# Substitutions in an antibody Fv against a nuclear transport factor 2 family protein

The target was a nuclear transport factor 2 family protein from Lactobacillaceae.

Target sequence: MISQAQQHQKIQTYFQMWLNRDWSRLADLFTSNCVYEECYGPVYRNFAEIQQWINHQKQKQVVTAWPIHEFIDAGPTVIVTWTFAAREQTSYLFDGVSIIHFAADGRFDQVREFEAKHERRYPYENAETKKY

Starting Fv, numbered sequentially along each chain: VH: QVQLVQSGAEVKETGESLNISCKVSGNSFGYDWISWVRQMPGNGLEWMGRILPVVSYKNYRPSFQGHVTISADKSTSTAYLQWRSLKASDTAMYYCARTRMPSRGPPKGDPDNDIWGQGTMVTVSS VL: EIVMTQSPLTLPVTPGAPASISCRSSQSSNEKVYRRFLDWYLQKPGQSPQLLIYLLSKRYSGVPDRFSGSGSGTDFTLKISRVEAEDVGVYYCMQDAPYQDFGQGTRLEIK

Predicted starting complex, target first:
Amino acid sequence: MISQAQQHQKIQTYFQMWLNRDWSRLADLFTSNCVYEECYGPVYRNFAEIQQWINHQKQKQVVTAWPIHEFIDAGPTVIVTWTFAAREQTSYLFDGVSIIHFAADGRFDQVREFEAKHERRYPYENAETKKY
Amino acid sequence: QVQLVQSGAEVKETGESLNISCKVSGNSFGYDWISWVRQMPGNGLEWMGRILPVVSYKNYRPSFQGHVTISADKSTSTAYLQWRSLKASDTAMYYCARTRMPSRGPPKGDPDNDIWGQGTMVTVSS
Amino acid sequence: EIVMTQSPLTLPVTPGAPASISCRSSQSSNEKVYRRFLDWYLQKPGQSPQLLIYLLSKRYSGVPDRFSGSGSGTDFTLKISRVEAEDVGVYYCMQDAPYQDFGQGTRLEIK
């Protein structure tokens, strides 16, 4: 099992592949049977499907920002919080969480992504409510 | 109705530091990219870099990396372009421009650099 | 980085005549996604640049329909069907990929 620092570095390397548009070492990060669940609903059942997805996605999407905010370590599992910005025909941005499980050899064998709104509302910040 | 208002003209000497500003009015600061564009006297436009203030994410054209710093202050809705040590070749007009980044809503095909500041002339003498 | 090469560099035009400005991308990769992120800008004398065309062929709000953009492969064209006096200035193409690479500019002049 690789160290937490090595786990974090592999996650950062994966994110950088999208920012730099260089996936030449993608196979170093994923086991052959890795399951990747996108926050949008699609599931890629193995590395061949992950590679097919990236080959198609790179033709229509440009990732413009993907800062990581926090790592939460749980042994072979790392939870990563982030913000994602991309451009297709329109630009968009959202917050997200990845739950990433590591195989014994230190590659990802499961990735699950979840989406959240980045914009926050404060429904109780109205200062016009007064008390006597 | 977004407006970008830049700080005034600067006359400086080689080796001095400088910080110029781009204040965003209207209510879109934070979610839009703010780019800085240089125009040297008699020359065309050169993109220098940009910042996405909501997450303080920035990227630079490699030729400007390390020479300038782009930053933003969300509390004042202001983006900045900073030099630690000016060179004579920094004499130019500097523009800020925004690219809209909608946080939500249907896809629309959003334009790049649709709103520009008025420009800040920087003159650097040796 | 991509080099955007404009032609001509200076374009004198009779009022009312059509004008055409070419822009060529040096794009060295098979990254076709960037080709649709092509803009045209006009910088009128003494003014900040203003957006005319984005996403290859879309006119920005308020831009007259005499302006049109097109492109195929690495070659892009801005056309003005009838040049007016207010069209004087320097025209720039720009491809956003992943840096915003401007062409060197085409100065449109009334002769």

All structures and outcomes came from computational predictions of the interface, not from measurement.

## CDR-L1 and the heavy-chain loops

The first candidate combined heavy-chain Y31H with light-chain F37K. Tyr31 had rested against target His118 and Glu119, and Phe37 against target Val62, Arg87 and Glu88. Predicted affinity fell sharply, and the starting sequence remained the working design. No reliable binding arrangement emerged; lost aromatic packing or a lysine near target Arg87 may have contributed.

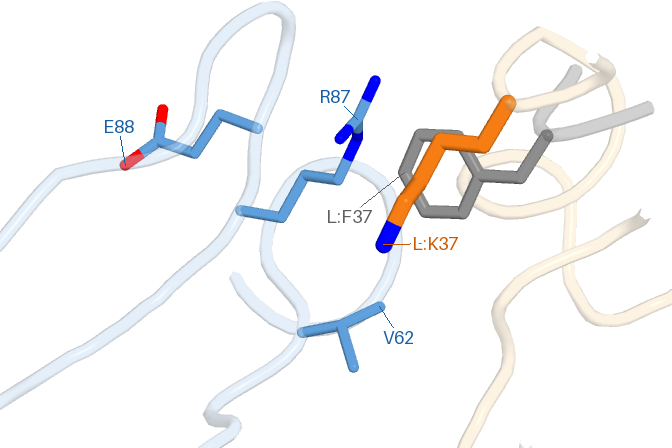
Light-chain F37K beside target Val62, Arg87 and Glu88, with the old side chain gray, the new one orange and target residues blue. Throughout, dashed lines are the polar contacts of just the one model drawn; the text goes by what most predictions agree on, which may be fewer bonds.

Heavy-chain V55Q and K108A were joined by light-chain K32L. Val55 had contacted target Pro67 and Thr83, while Lys108 and Lys32 had only grazed target Thr90 and Gln59, respectively. The candidate was predicted to bind much worse and was dropped. Its placement was uncertain, though a longer, polar glutamine plausibly suited the small patch less than valine.

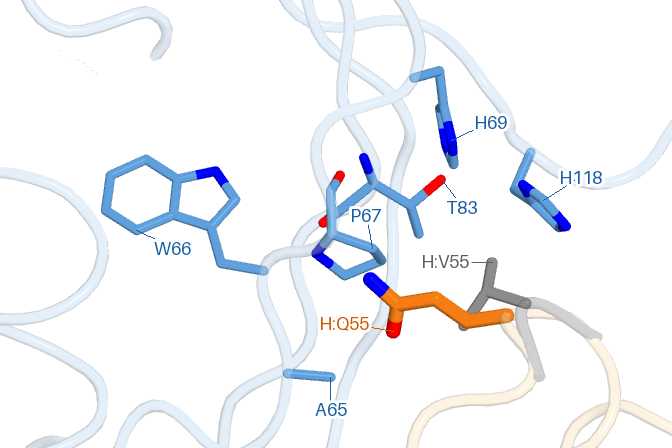
Heavy-chain V55Q, overlaid on the earlier design's pose, with target Pro67, His69, Thr83 and neighbors.

Heavy-chain G109P was paired with light-chain E31D. Gly109 had brushed target Gln89 and Thr90, and Glu31 had formed a salt bridge with target Arg21. Modelled binding was tighter, and this became the working design. Asp31 kept the bridge, while heavy-chain Pro102 gained a backbone hydrogen bond to target Leu93. Pro109 made little contact but may have stiffened CDR-H3.

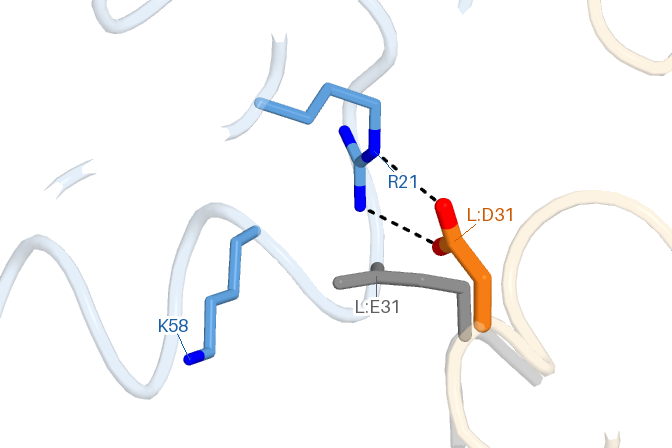
Light-chain E31D with target Arg21 and Lys58.

Heavy-chain T99Y and light-chain F37W enlarged a threonine that skimmed target Ser91 and the phenylalanine against target Val62, Arg87 and Glu88. Following these substitutions, the Fv was expected to bind far less tightly, and both were discarded. The complex could not be modelled confidently; either ring may have caused crowding.

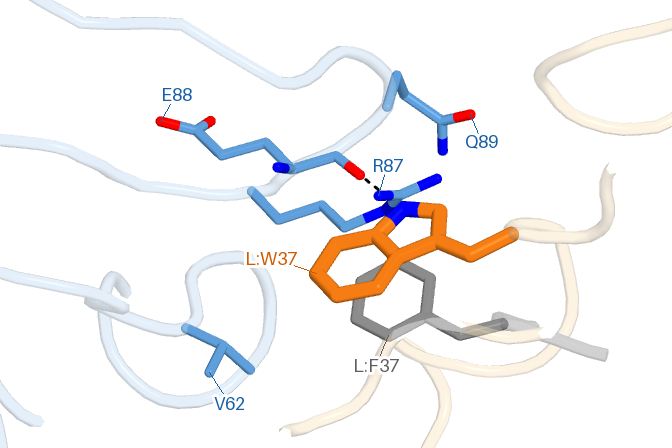
Light-chain F37W with target Val62, Arg87, Glu88 and Gln89.

## CDR-L3 and CDR-H3

Light-chain A97V replaced an alanine that lacked consistent target contact. It made predicted binding stronger and was kept. Val97 lay against target Arg21 and Val62, suggesting that its branched hydrophobic side chain filled space that alanine had left empty.

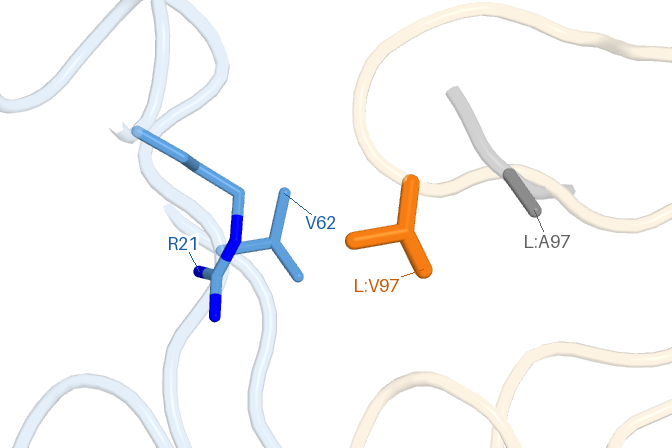
Light-chain A97V with target Arg21 and Val62.

Light-chain R36Q and V97Y came next. Arg36 had hydrogen-bonded to the backbone of target Lys60 and contacted Glu88, while Val97 had touched target Arg21 and Val62. Computed affinity dropped steeply, and the pair was rejected. Gln36 bonded to target Gln89 instead, and Tyr97 reached target Val62, Thr64 and Arg87 but left Arg21. Light-chain Asp31 lost a salt bridge to target Lys58, so the light-chain loops may have been displaced.

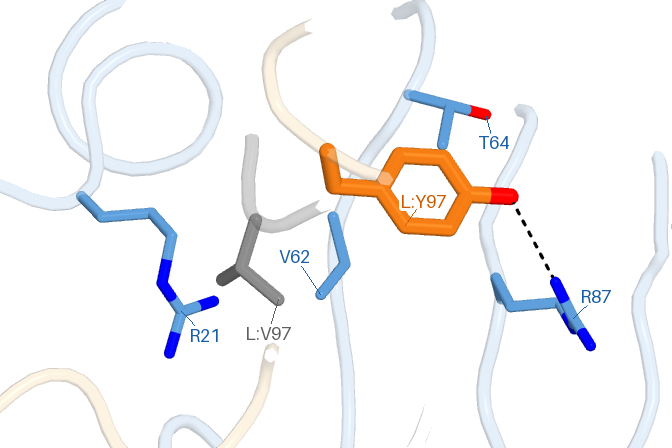
Light-chain V97Y with target Arg21, Val62, Thr64 and Arg87.

Heavy-chain S103R and P106E, at positions without stable contacts, accompanied light-chain P98L, where proline had grazed target Leu19, Arg21 and Val62. The candidate was predicted to bind better and became the working design. Arg103 formed a salt bridge with target Glu119, Leu98 settled against target Asn20 and Arg21, and Glu106 brushed target Thr90. Heavy-chain Asp110 also gained hydrogen bonding to target Ser91. Charge pairing and added packing could both have helped.

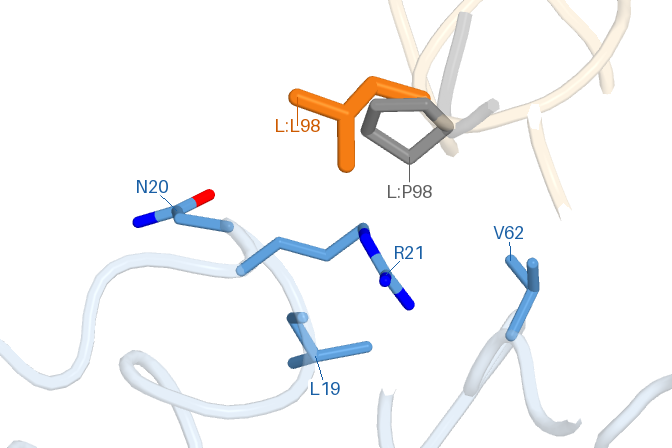
Light-chain P98L with target Leu19, Asn20, Arg21 and Val62.

Heavy-chain T99G and R100P altered two residues that had no persistent target contact. Modelled binding was on par with the working design, which was retained. Pro100 only skimmed target Ser91, and heavy-chain Asp110 lost its bonds to that serine, which suggested they were dispensable.

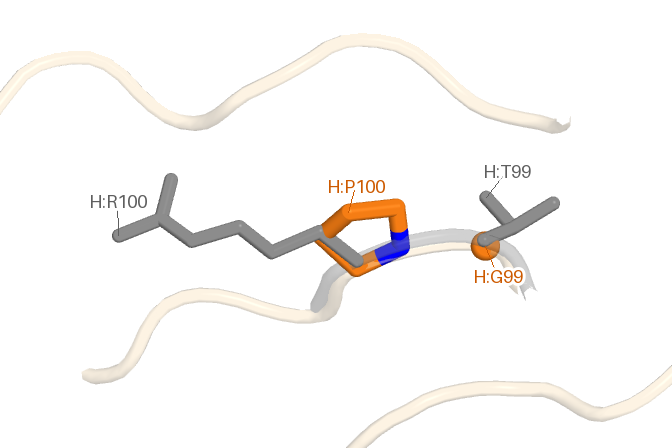
Heavy-chain T99G and R100P, with no target residue near enough to be drawn.

## Contacts around target Gln59 and His118

Heavy-chain V54I was combined with light-chain V33A. Val54 had touched target His118; Val33 had rested on target Lys60 and Val62, with a backbone hydrogen bond to Gln59. Weaker binding was expected, and neither was kept. Ile54 still met His118, but Ala33 made only glancing contacts, and light-chain Asp31 lost its bonds to target Lys58 and Gln59. The smaller side chain probably loosened CDR-L1, although it was not tested alone.

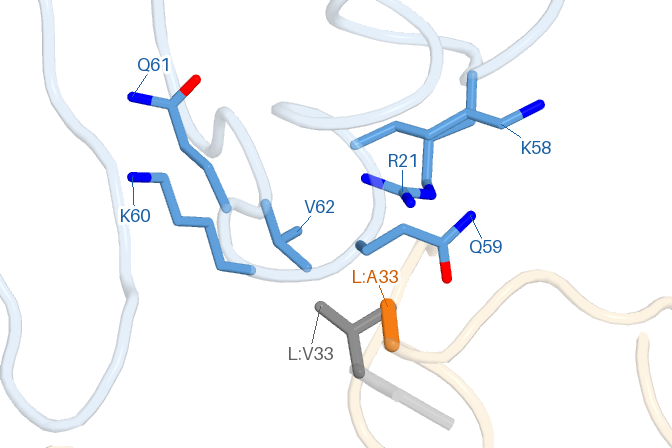
Light-chain V33A with target Arg21 and Lys58 through Val62.

Heavy-chain R103N and D110G replaced the arginine paired with target Glu119 and the aspartate contacting target Thr90 and Ser91. They made predicted binding weaker and were set aside. Asn103 offered Glu119 a hydrogen bond in place of the salt bridge, and Gly110 lost contact. Reduced polar contact or a more flexible loop may have been responsible.

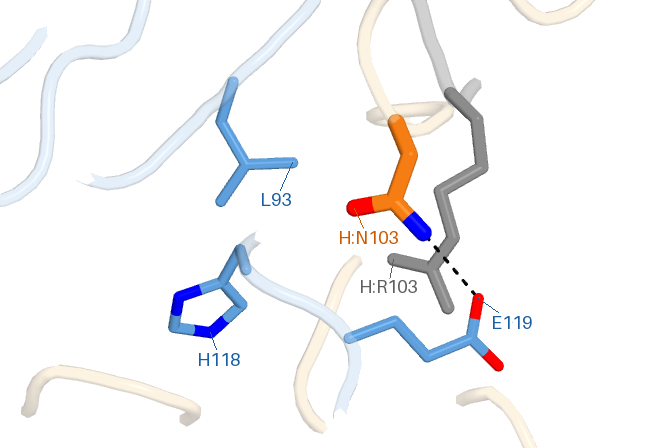
Heavy-chain R103N with target Leu93, His118 and Glu119.

Light-chain D31E and K32E followed. Asp31 had formed salt bridges with target Arg21 and Lys58 and a hydrogen bond with Gln59, to which Lys32 also made a backbone bond. Computed affinity stayed about level, leaving the working design unchanged. Glu31 kept both bridges without the hydrogen bond, and Glu32 kept the backbone bond, which presumably did not depend on side-chain charge.

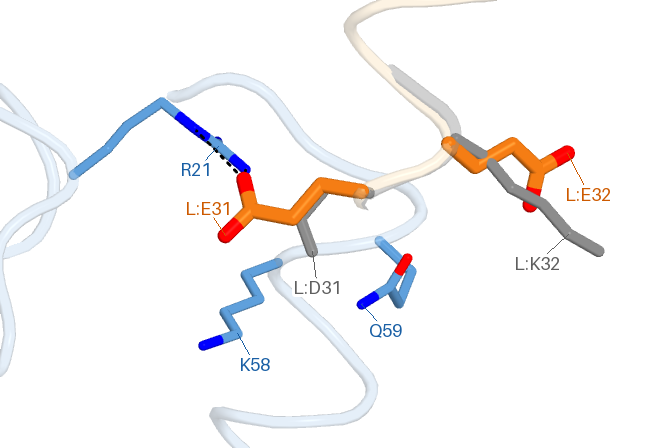
Light-chain D31E and K32E with target Arg21, Lys58 and Gln59.

## CDR-H3 along the target strand

Heavy-chain P102V and R103E changed the proline resting on target Ser91 and the arginine bridging to target Glu119. The candidate was predicted to bind better and became the working design. Val102 made backbone hydrogen bonds with target Ser91 and Leu93, and heavy-chain Arg104 gained one with Leu93. Unlike proline, valine has a backbone NH, which probably aided strand-like pairing. Glu103 lay against target Lys117 and His118 and bonded to the backbone of His118 and Glu119, despite sharing the latter's charge.

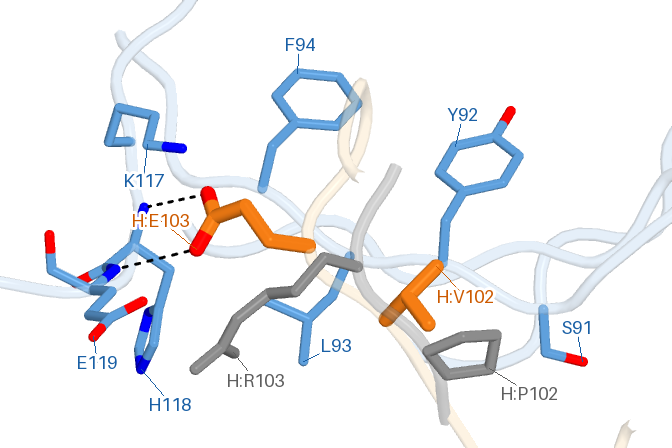
Heavy-chain P102V and R103E with target Ser91 through Phe94 and Lys117 through Glu119.

Heavy-chain E103R was paired with light-chain L98N. Glu103 had engaged target Lys117 through Glu119, and Leu98 target Asn20 and Arg21. Modelled binding was far looser, and the candidate was rejected. Arg103 regained the Glu119 bridge but sat near positively charged Lys117, while Asn98 made little contact. Heavy-chain Arg104 lost its Leu93 bond, and heavy-chain Glu106 its salt bridge to Lys117. Arginine had been accommodated alongside Pro102, so the cost may have reflected the altered loop, the missing leucine, or both.

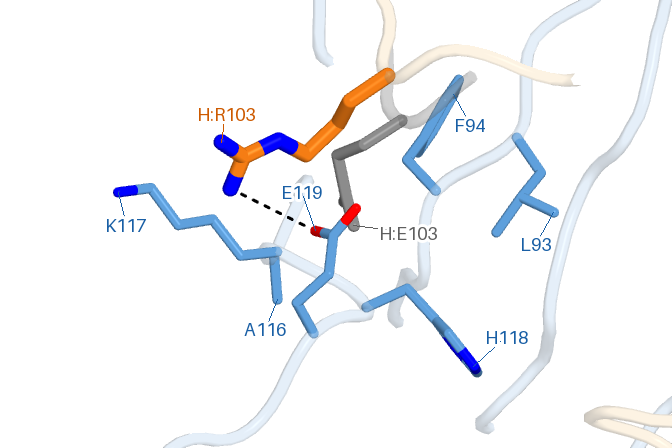
Heavy-chain E103R with target Leu93, Phe94 and Ala116 through Glu119.

Heavy-chain R104K accompanied light-chain L55E. Arg104 had lain against target Tyr40, Tyr92 and Phe94, bonded to the Leu93 backbone and formed a salt bridge with Glu115; Leu55 had brushed target Glu88 and Gln89. The Fv was expected to bind about as tightly as the working design, which stood. Lys104 kept the packing and backbone bond, which perhaps mattered more than the lost bridge. Glu55 grazed target Arg87, and a new bridge from heavy-chain Asp112 to Arg87 may also have compensated.

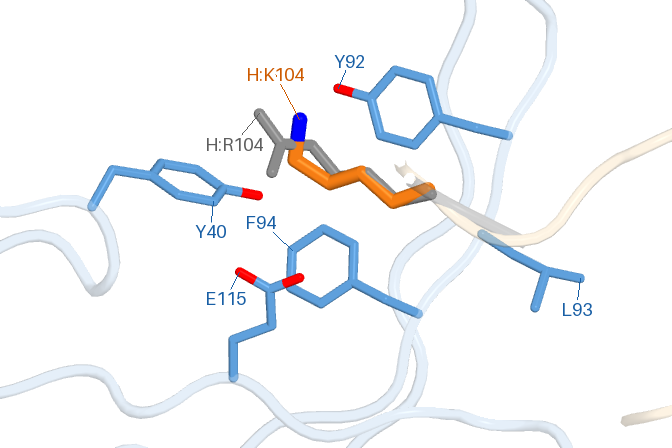
Heavy-chain R104K with target Tyr40, Tyr92, Leu93, Phe94 and Glu115.

## CDR-L1 beside target Arg21

Light-chain Y34F removed the hydroxyl from a ring that only skimmed target Arg21. It made no appreciable difference to predicted binding and was not adopted. Phe34 remained equally peripheral, suggesting that the hydroxyl contributed little.

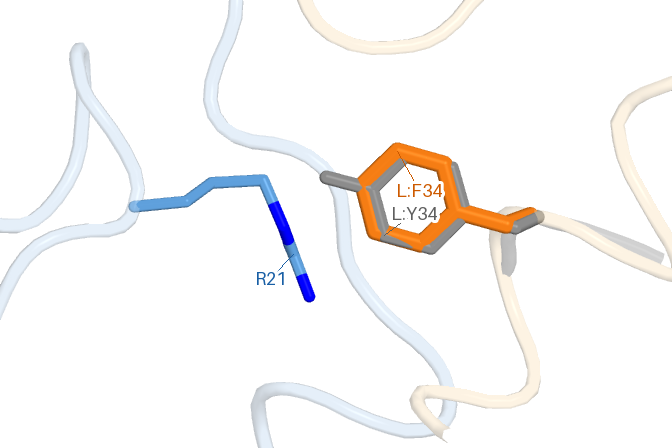
Light-chain Y34F with target Arg21.

Light-chain D31E, now alone, lengthened the aspartate that engaged target Arg21, Lys58 and Gln59. Computed affinity held roughly level, and Asp31 was retained. Glu31 preserved both salt bridges but lost the Gln59 contacts. Charge seemed to matter more than length, hinting that the earlier gain with E31D owed more to heavy-chain G109P.

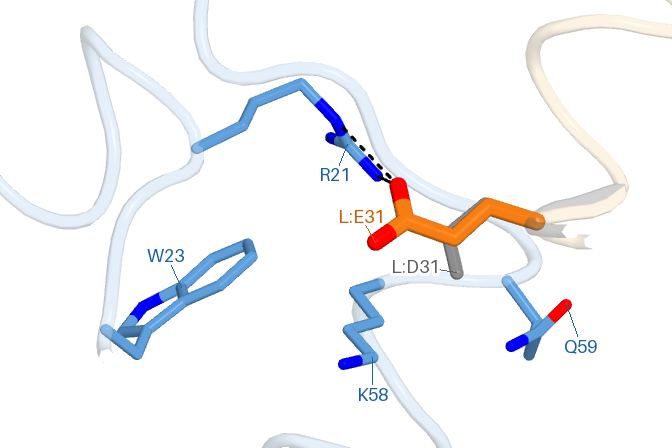
Light-chain D31E with target Arg21, Trp23, Lys58 and Gln59.

## What the target favored

The best design carried heavy-chain P102V, S103E, P106E and G109P with light-chain E31D, A97V and P98L. It had a confidently modelled interface and was predicted to bind far better than the starting Fv.

Final sequence: VH: QVQLVQSGAEVKETGESLNISCKVSGNSFGYDWISWVRQMPGNGLEWMGRILPVVSYKNYRPSFQGHVTISADKSTSTAYLQWRSLKASDTAMYYCARTRMVERGEPKPDPDNDIWGQGTMVTVSS VL: EIVMTQSPLTLPVTPGAPASISCRSSQSSNDKVYRRFLDWYLQKPGQSPQLLIYLLSKRYSGVPDRFSGSGSGTDFTLKISRVEAEDVGVYYCMQDVLYQDFGQGTRLEIK

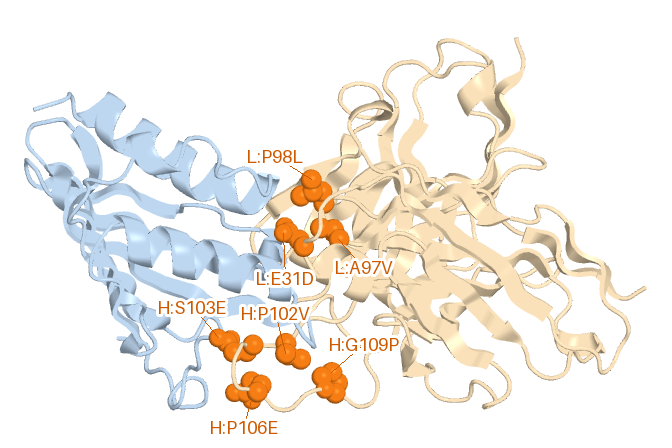
The whole final complex, with the target pale blue, the binder pale orange and side chains that differ from the start as orange spheres.

In the heavy chain, the predictions favored backbone pairing of Val102 and Arg104 with target Ser91 and Leu93. Position 104 accepted arginine or lysine against target Tyr40, Tyr92 and Phe94, and glutamates at 103 and 106 suited the surroundings of target Lys117. Tyr31, Trp33, Val54, Val55, Tyr57 and Met101 supplied aromatic and aliphatic packing.

In the light chain, they favored either acid at position 31 for target Arg21 and Lys58, with Asp96 facing target Arg87. Val33, Phe37 and Val97 covered target Val62, and Leu98 met target Asn20 and Arg21. Val97 was the only gain isolated to one substitution.

The changes to avoid were identified only in combinations, so their individual costs remained uncertain. In the light chain, the predictions disfavored alanine at 33, glutamine at 36, lysine or tryptophan at 37, tyrosine at 97 and asparagine at 98. In the heavy chain, they disfavored histidine at 31, glutamine at 55, tyrosine at 99 and, once Val102 was present, arginine at 103.